The target is a 2Fe-2S iron-sulfur cluster-binding protein from Anthocerotibacteraceae, or possibly one domain of it. The site, made mostly of strands and loops, mixes charged and hydrophobic side chains. The binder is an antibody Fv with chains VH and VL.

Target sequence: MNQGFQSYRVNFTKSRRQVTVEEWFTLNLAARKAGLEIPTDCCHGVCGTCEVWTKQQGLVRACITLVSEDVEVQF

Starting design: VH: QVQLQESGAEVMKPGASVKISCKATGYTSTSYYMEWMKQRPGGGLEYIGEILPLFGDTYYNEKFKGKATFTADTSSNTAYMQLSSLTSEDSAVYYCARYFPVPQYWGQGTTLTVSS VL: DIELTQSPATLSVTPGDSVSLSCRASQSVDGALHWYQQKSHEPPRLLIKYASTLQSGIPSRFSGSGSGTDFTLSINSVETEDFGMYFCGQDYDDPYTFGGGTKLEIK

In silico complex, binder last:
């Protein structure tokens, strides 16, 4: 079912770091691959501690937001 | 509960240096940027720059390069800003602020007065 | 640097009035524009993040709108506790900058 994953570029504009990840990554996992750590308390998207701004979707919760396109994240 | 406690008010002479501290409690401070702001009476806020304690990465607003120096002590969750070669133009209230997802939590402010 | 211009400089109102405060950026900041309240001898207090998202604990009479270069803070039915200074700030690009402020005062 999950054969042939698409990859996308995630650009962290505040830290000036960029990674390429497969479409199943969340934004916080992409940050960790870039050597960053987006703060989060709950990891379920209900507490709001992992909110980040993206150019494509506005304010989102990094712990539950899947990478589905190239994205610029203000982190 | 996130709290930022700054060091107390300072009265300094021109040419001196001062070091302002900002102690963080209520979170693990290493992975959050700590930012520094200046506010003169009747003036707006000015961004001085920031430090990320985890890596020691710093950014300085060009206007404050050579004036401000940031350091951090991760074992005590305390950030520092040193201001050098003080002049009367440095008289202001100085704030530290924890960034994420915006400059959100602010210290109480440190009043600096530079006079002869 | 991105310049933020707030207007009006002073707004005199009676409790119960509804008001709007303007913040204009010299170039686009997308949605990275935040609103702060500052009372005398206190640090700034975050009201609105990212143009329109109300910060937790802030009364619902506060709202924000706009994107790009033109932003508005609205206060429905001003209460006596709302008097003070209001600043916009941007963290879209370095250096971060703030507007000069709007003073909301009792008429």

Numbering is sequential along each chain, and residues without a VH or VL label belong to the target. All structures and effects described here come from computation, with no experimental measurement.

At the start, VH E35 and VH E50 form salt bridges with K14, VL D94 with R16, and VL K49 with E51. VH F100 lies against I38, P39, C50, V52 and F75, while VL Y50 rests on W53 and L59. Each round modifies the parent sequence, the best design up to that point.

## Round 1

VH Y33I with VL G31E/A32L/T53R is expected to help, and the variant becomes the parent sequence. VH I33 packs against K14 as the tyrosine did. VL E31 adds a hydrogen bond to W53, and VL L32 reaches both W53 and Q74. VL R53 keeps the L59 contact and takes over the E51 salt bridge from VL K49. Longer VL side chains plausibly cover this surface better, though no single substitution can take the credit.

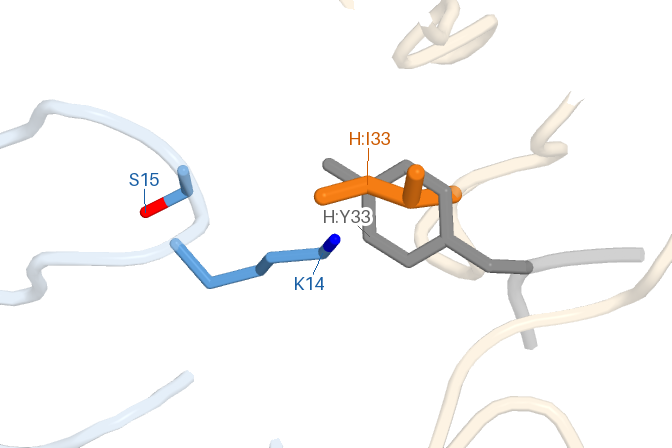
VH Y33I beside K14 and S15, with the old side chain gray, the new one orange and target residues blue. Dashes in these pictures mark polar contacts in a single prediction; a bond that most other predictions lack is treated as absent in the text.

## Round 2

VH L54G/D57N with VL E31D is predicted to be harmful. In CDR-H2, neutral VH N57 gives up a salt bridge with R17, and VH G54 loses a marginal contact with G35. VL D31 keeps its charge but seems too short to hydrogen-bond to W53. The parent sequence stands.

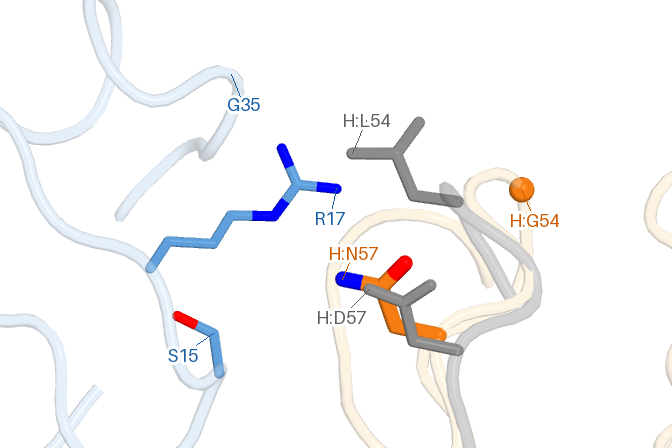
VH L54G/D57N near S15, R17 and G35.

## Round 3

The predicted effect of VH L54A with VL E31G/L32A/R53T is negative, so the parent sequence is kept. Restoring these starting VL residues removes the W53 hydrogen bond, the leucine packing and the arginine's bridge to E51. VL K49 pairs with E51 again, apparently without making up the difference.

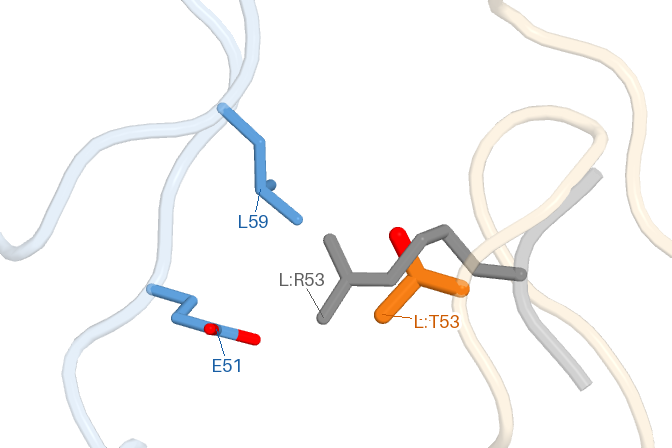
VL R53T beside E51 and L59.

## Round 4

VL L32Q/Y50P/R53W is far less likely to bind, by the model, and is discarded. No reliable complex emerges, so only the old contacts can guide us. The replaced residues together cover W53, L59, Q74 and E51. Proline lacks the aromatic ring and may distort CDR-L2, while tryptophan cannot form a salt bridge.

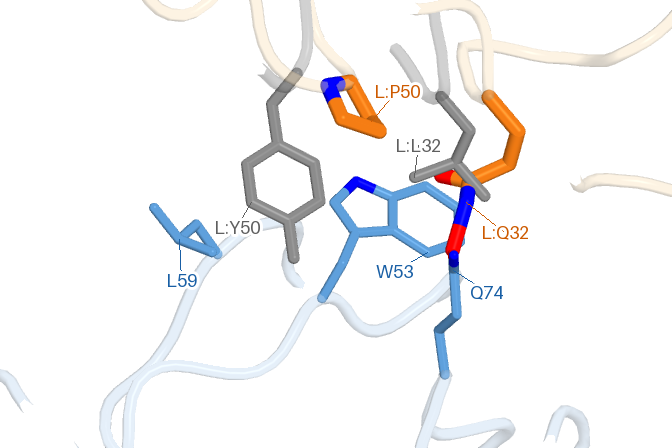
VL L32Q/Y50P with W53, L59 and Q74.

## Round 5

VH Y99F with VL E31G/L32A/Y96I is expected to hurt and is not kept. VH F99 still packs against K14 and also meets Q74. VL I96 loses the tyrosine's hydrogen bond to K14, which gains VL D94 as a partner. The likelier cost lies in CDR-L1, where the small residues largely release W53 and VL D30 loses both W53 and K55.

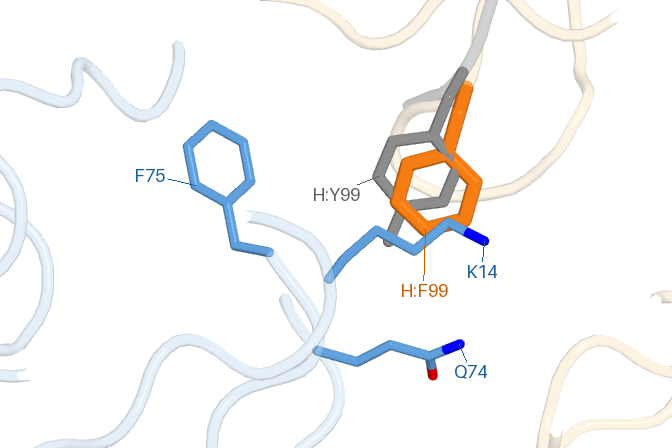
VH Y99F near K14, Q74 and F75.

## Round 6

VH L54R/P103L with VL Y96I is predicted to be helpful, and all three substitutions enter the parent sequence. Where leucine only grazed G35, VH R54 packs against it and hydrogen-bonds to its backbone. A long hydrogen-bond donor suits a glycine, whose backbone is unshielded by a side chain. VH position 103 makes no lasting target contact before or after. With VL I96, K14 again trades a hydrogen bond for a salt bridge with VL D94.

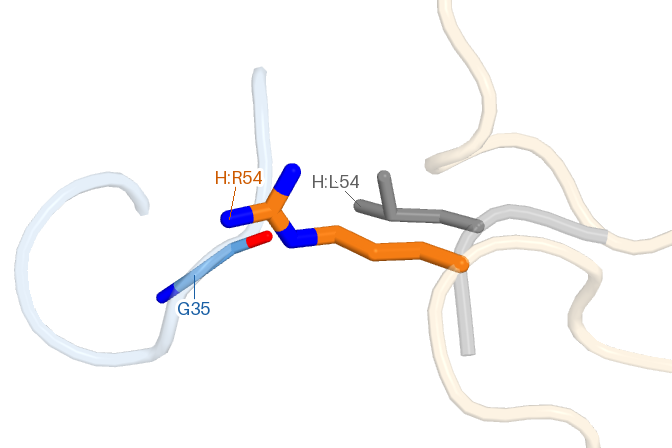
VH L54R beside G35.

## Round 7

VH Y32D/F100T with VL L32F has a strongly negative predicted effect and is dropped. The antibody cannot be placed with confidence. In the parent sequence, both VH rings lie against P39, and VH F100 also reaches V52 and F75, so small polar replacements probably leave this hydrophobic patch uncovered. How VL F32 sits here is unknown.

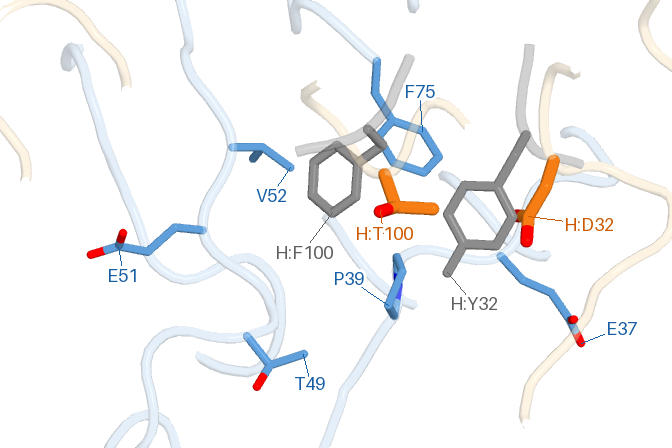
VH Y32D/F100T with nearby target residues, including P39, V52 and F75.

## Round 8

VH Y32F with VL D30K/L32W is expected to hurt greatly, leaving the parent sequence unchanged. VH F32 adds F75 to its P39 contact, and VL W32 retains W53 and Q74. However, VL K30 loses the aspartate's W53 packing and K55 salt bridge, and neighboring hydrogen bonds to both residues vanish. Repulsion between the lysines and crowding by tryptophan are plausible causes.

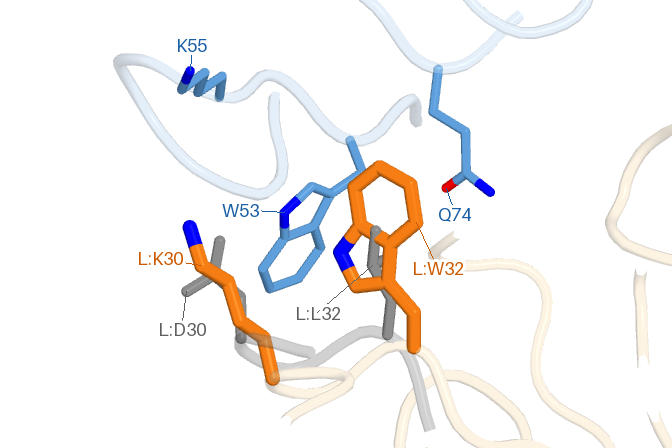
VL D30K/L32W near W53, K55 and Q74.

## Round 9

By the model, VH F55H with VL R53Y/D91Y is less likely to bind, and it is set aside. VH H55 keeps its packing and adds a hydrogen bond to the G35 backbone, while VL Y91 preserves its backbone bond to Q74. VL Y53 still covers L59 but has no charge to offer E51, a loss that may outweigh the new bond.

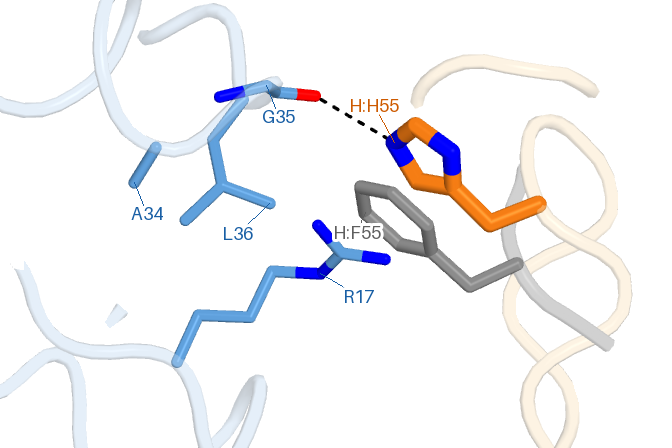
VH F55H among R17, A34, G35 and L36.

## Round 10

VH S29Y/Y59W with VL R53E/D94Y is predicted to be very harmful and is rejected. With no trustworthy structure, charge offers a tentative explanation: VL E53 would face the acidic E51, and VL Y94 cannot form salt bridges with K14 and R16. The bulkier VH residues may also disturb the former contacts with E37 and R16.

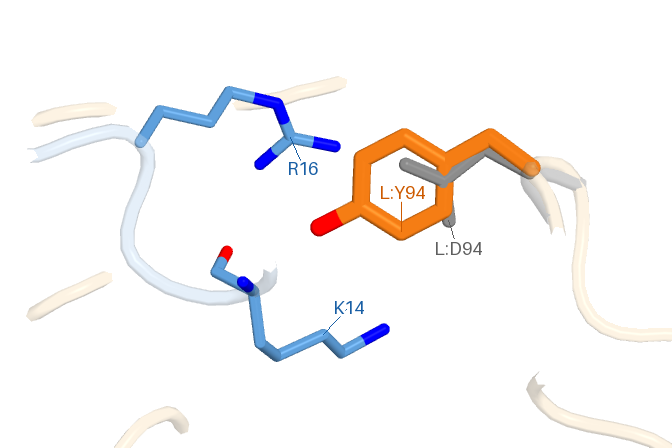
VL D94Y near K14 and R16, with the variant laid onto the pose of the parent sequence.

## Round 11

For VH R54G/Y99F with VL L32A/R53T, the predicted effect is strongly negative, and the parent sequence stays. Every substitution trims a side chain. VH G54 lets go of G35, VH F99 loses a hydrogen bond to Q74, VL A32 no longer reaches W53, and VL T53 loses E51 and most of its L59 contact. These scattered losses probably add up.

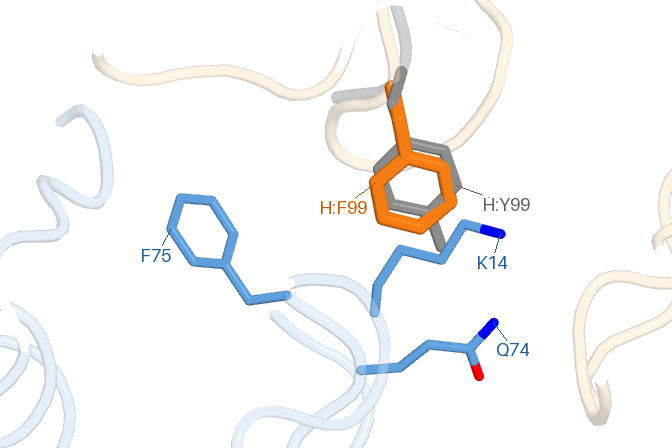
VH Y99F with K14, Q74 and F75.

## Round 12

VH Y99F with VL Y92D/P95D is more likely to bind, by the model, and becomes the parent sequence. VH F99 keeps its packing on K14 and Q74, and Q74 exchanges the tyrosine's hydrogen bond for one with VL D91. Neither new CDR-L3 aspartate holds a target contact, and the bond from VL Y92 to K55 disappears, along with several other polar contacts. The contacts do not explain this gain.

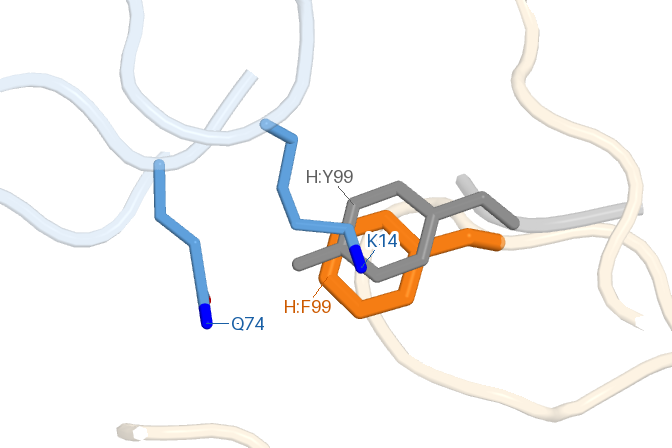
VH Y99F beside K14 and Q74.

## Round 13

VH S29N/E50Y with VL L32F is expected to hurt badly and is not carried forward. VH N29 gains a hydrogen bond to the E37 backbone, and VL F32 keeps the leucine's partners. The clearest loss is at VH position 50, where tyrosine only brushes K14 and R16, both formerly salt-bridged by glutamate. This basic pair appears to need an acid opposite it.

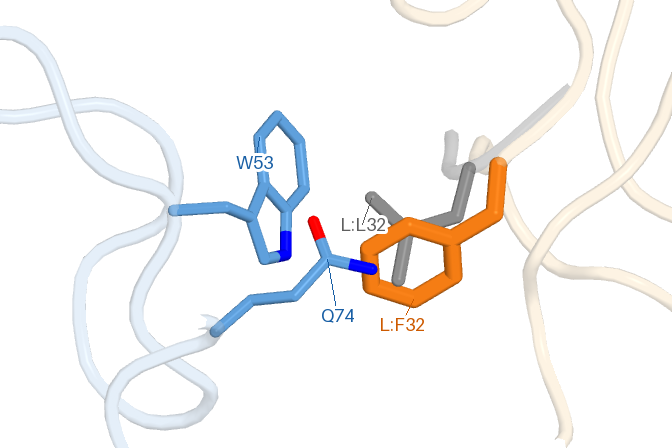
VL L32F beside W53 and Q74.

## Round 14

VH F100L with VL D30I/R53G is predicted to be harmful, so the parent sequence is retained. The smaller VH L100 holds F75 but loses P39 and V52, and VL G53 gives up both E51 and L59. New packing by VL I30 against W53 and K55 does not seem to compensate.

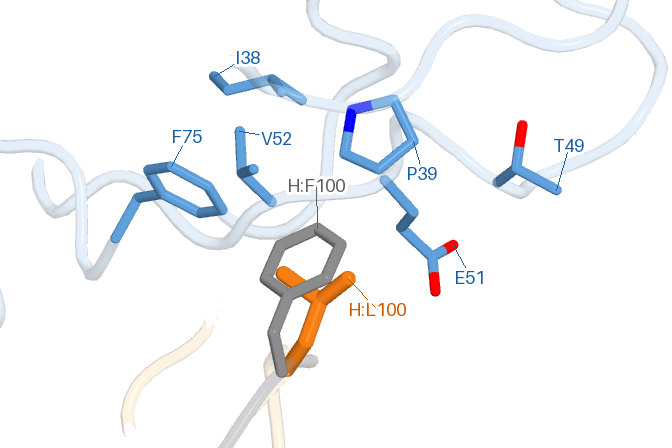
VH F100L amid target residues including P39, V52 and F75.

## Round 15

The predicted effect of VH E50D/Y59F with VL L32F is negative, and the variant is dropped. VH D50 still pairs with R16 but no longer with K14, suggesting that length matters as well as charge. VH F59 stays on R16 and VL F32 on W53 and Q74, although VL Y50 loses its L59 contact.

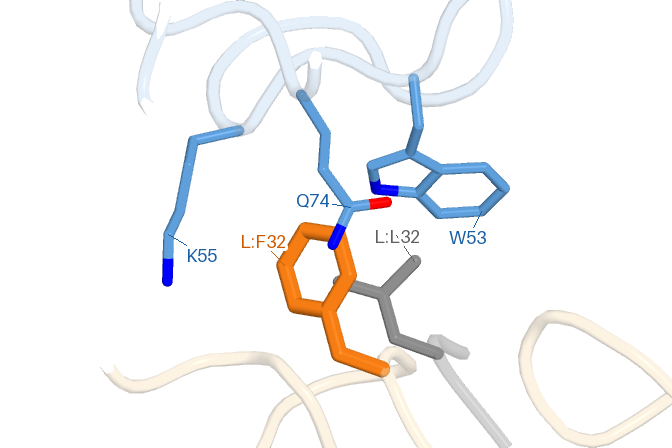
VL L32F near W53, K55 and Q74.

## Round 16

VH S29P/F100Y with VL L32M/D94G is much less likely to bind, by the model, and is discarded. VH Y100 gains I38 and hydrogen bonds to the P39 and T49 backbones, but leaves V52. VL M32 packs much as leucine did, while VL G94 loses the R16 salt bridge. VH P29 may reshape CDR-H1, since VH S31 loses its E37 hydrogen bond and F75 contact. New hydrogen bonds need not offset losses elsewhere.

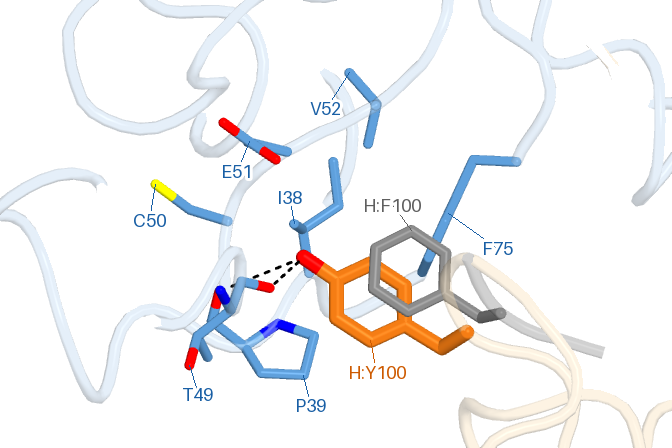
VH F100Y with surrounding residues, including I38, P39, T49, V52 and F75.

## Round 17

VH S31T/R54N with VL D91Q is expected to hurt and is not adopted. Branched VH T31 loses the serine's close fit against L36, E37 and F75, perhaps for lack of room. VH N54 seems too short to bond with G35, and VL Q91 keeps only its backbone hydrogen bond to Q74.

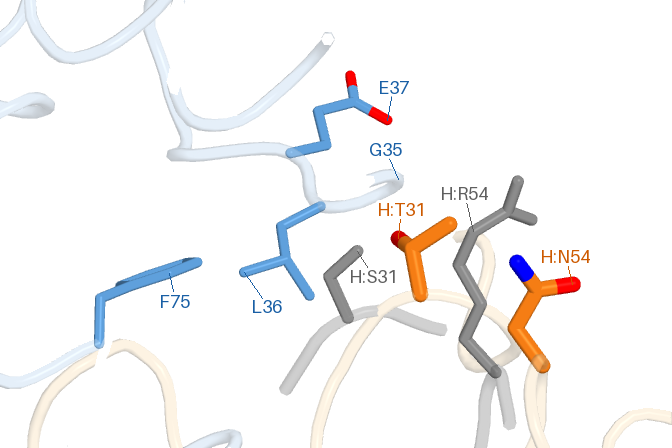
VH S31T/R54N near G35, L36, E37 and F75.

## The resulting design

The best design comes from round 12 and carries VH Y33I/L54R/Y99F/P103L and VL G31E/A32L/T53R/Y92D/P95D/Y96I. By the model, it is far more likely to bind than the starting design, with moderate confidence in the predicted interface.

Final design: VH: QVQLQESGAEVMKPGASVKISCKATGYTSTSYIMEWMKQRPGGGLEYIGEILPRFGDTYYNEKFKGKATFTADTSSNTAYMQLSSLTSEDSAVYYCARFFPVLQYWGQGTTLTVSS VL: DIELTQSPATLSVTPGDSVSLSCRASQSVDELLHWYQQKSHEPPRLLIKYASRLQSGIPSRFSGSGSGTDFTLSINSVETEDFGMYFCGQDDDDDITFGGGTKLEIK

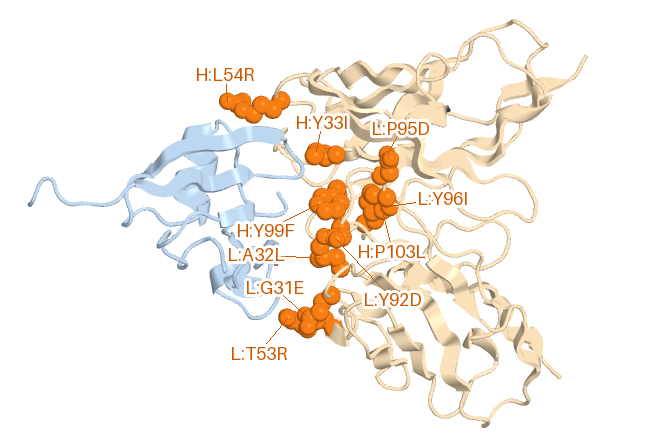
The whole final complex, with the target pale blue, the binder pale orange and side chains that differ from the start as orange spheres.

## What this target wants

Because substitutions come in groups, preferences at single positions are inferences. The predictions favor acids facing the target's basic stretch: VH E35 and VH E50 at K14, VH E50 and VL D94 at R16, and VH D57 at R17. They favor arginine at VL 53, spanning E51 and L59, and at VH 54, reaching the G35 backbone.

For packing, they favor VH F100 and an aromatic VH 32 over the patch formed by P39, V52 and F75, with a small serine at VH 31. Around W53 and Q74, the preferred set is VL E31, VL L32, VL Y50 and VL D91.

They argue against removing or reversing the paired charges, shortening VH E50, and replacing the packing side chains with small or polar ones. Extra bulk is no sure remedy either, as every variant with an aromatic ring at VL 32 is predicted to fare worse than its parent sequence.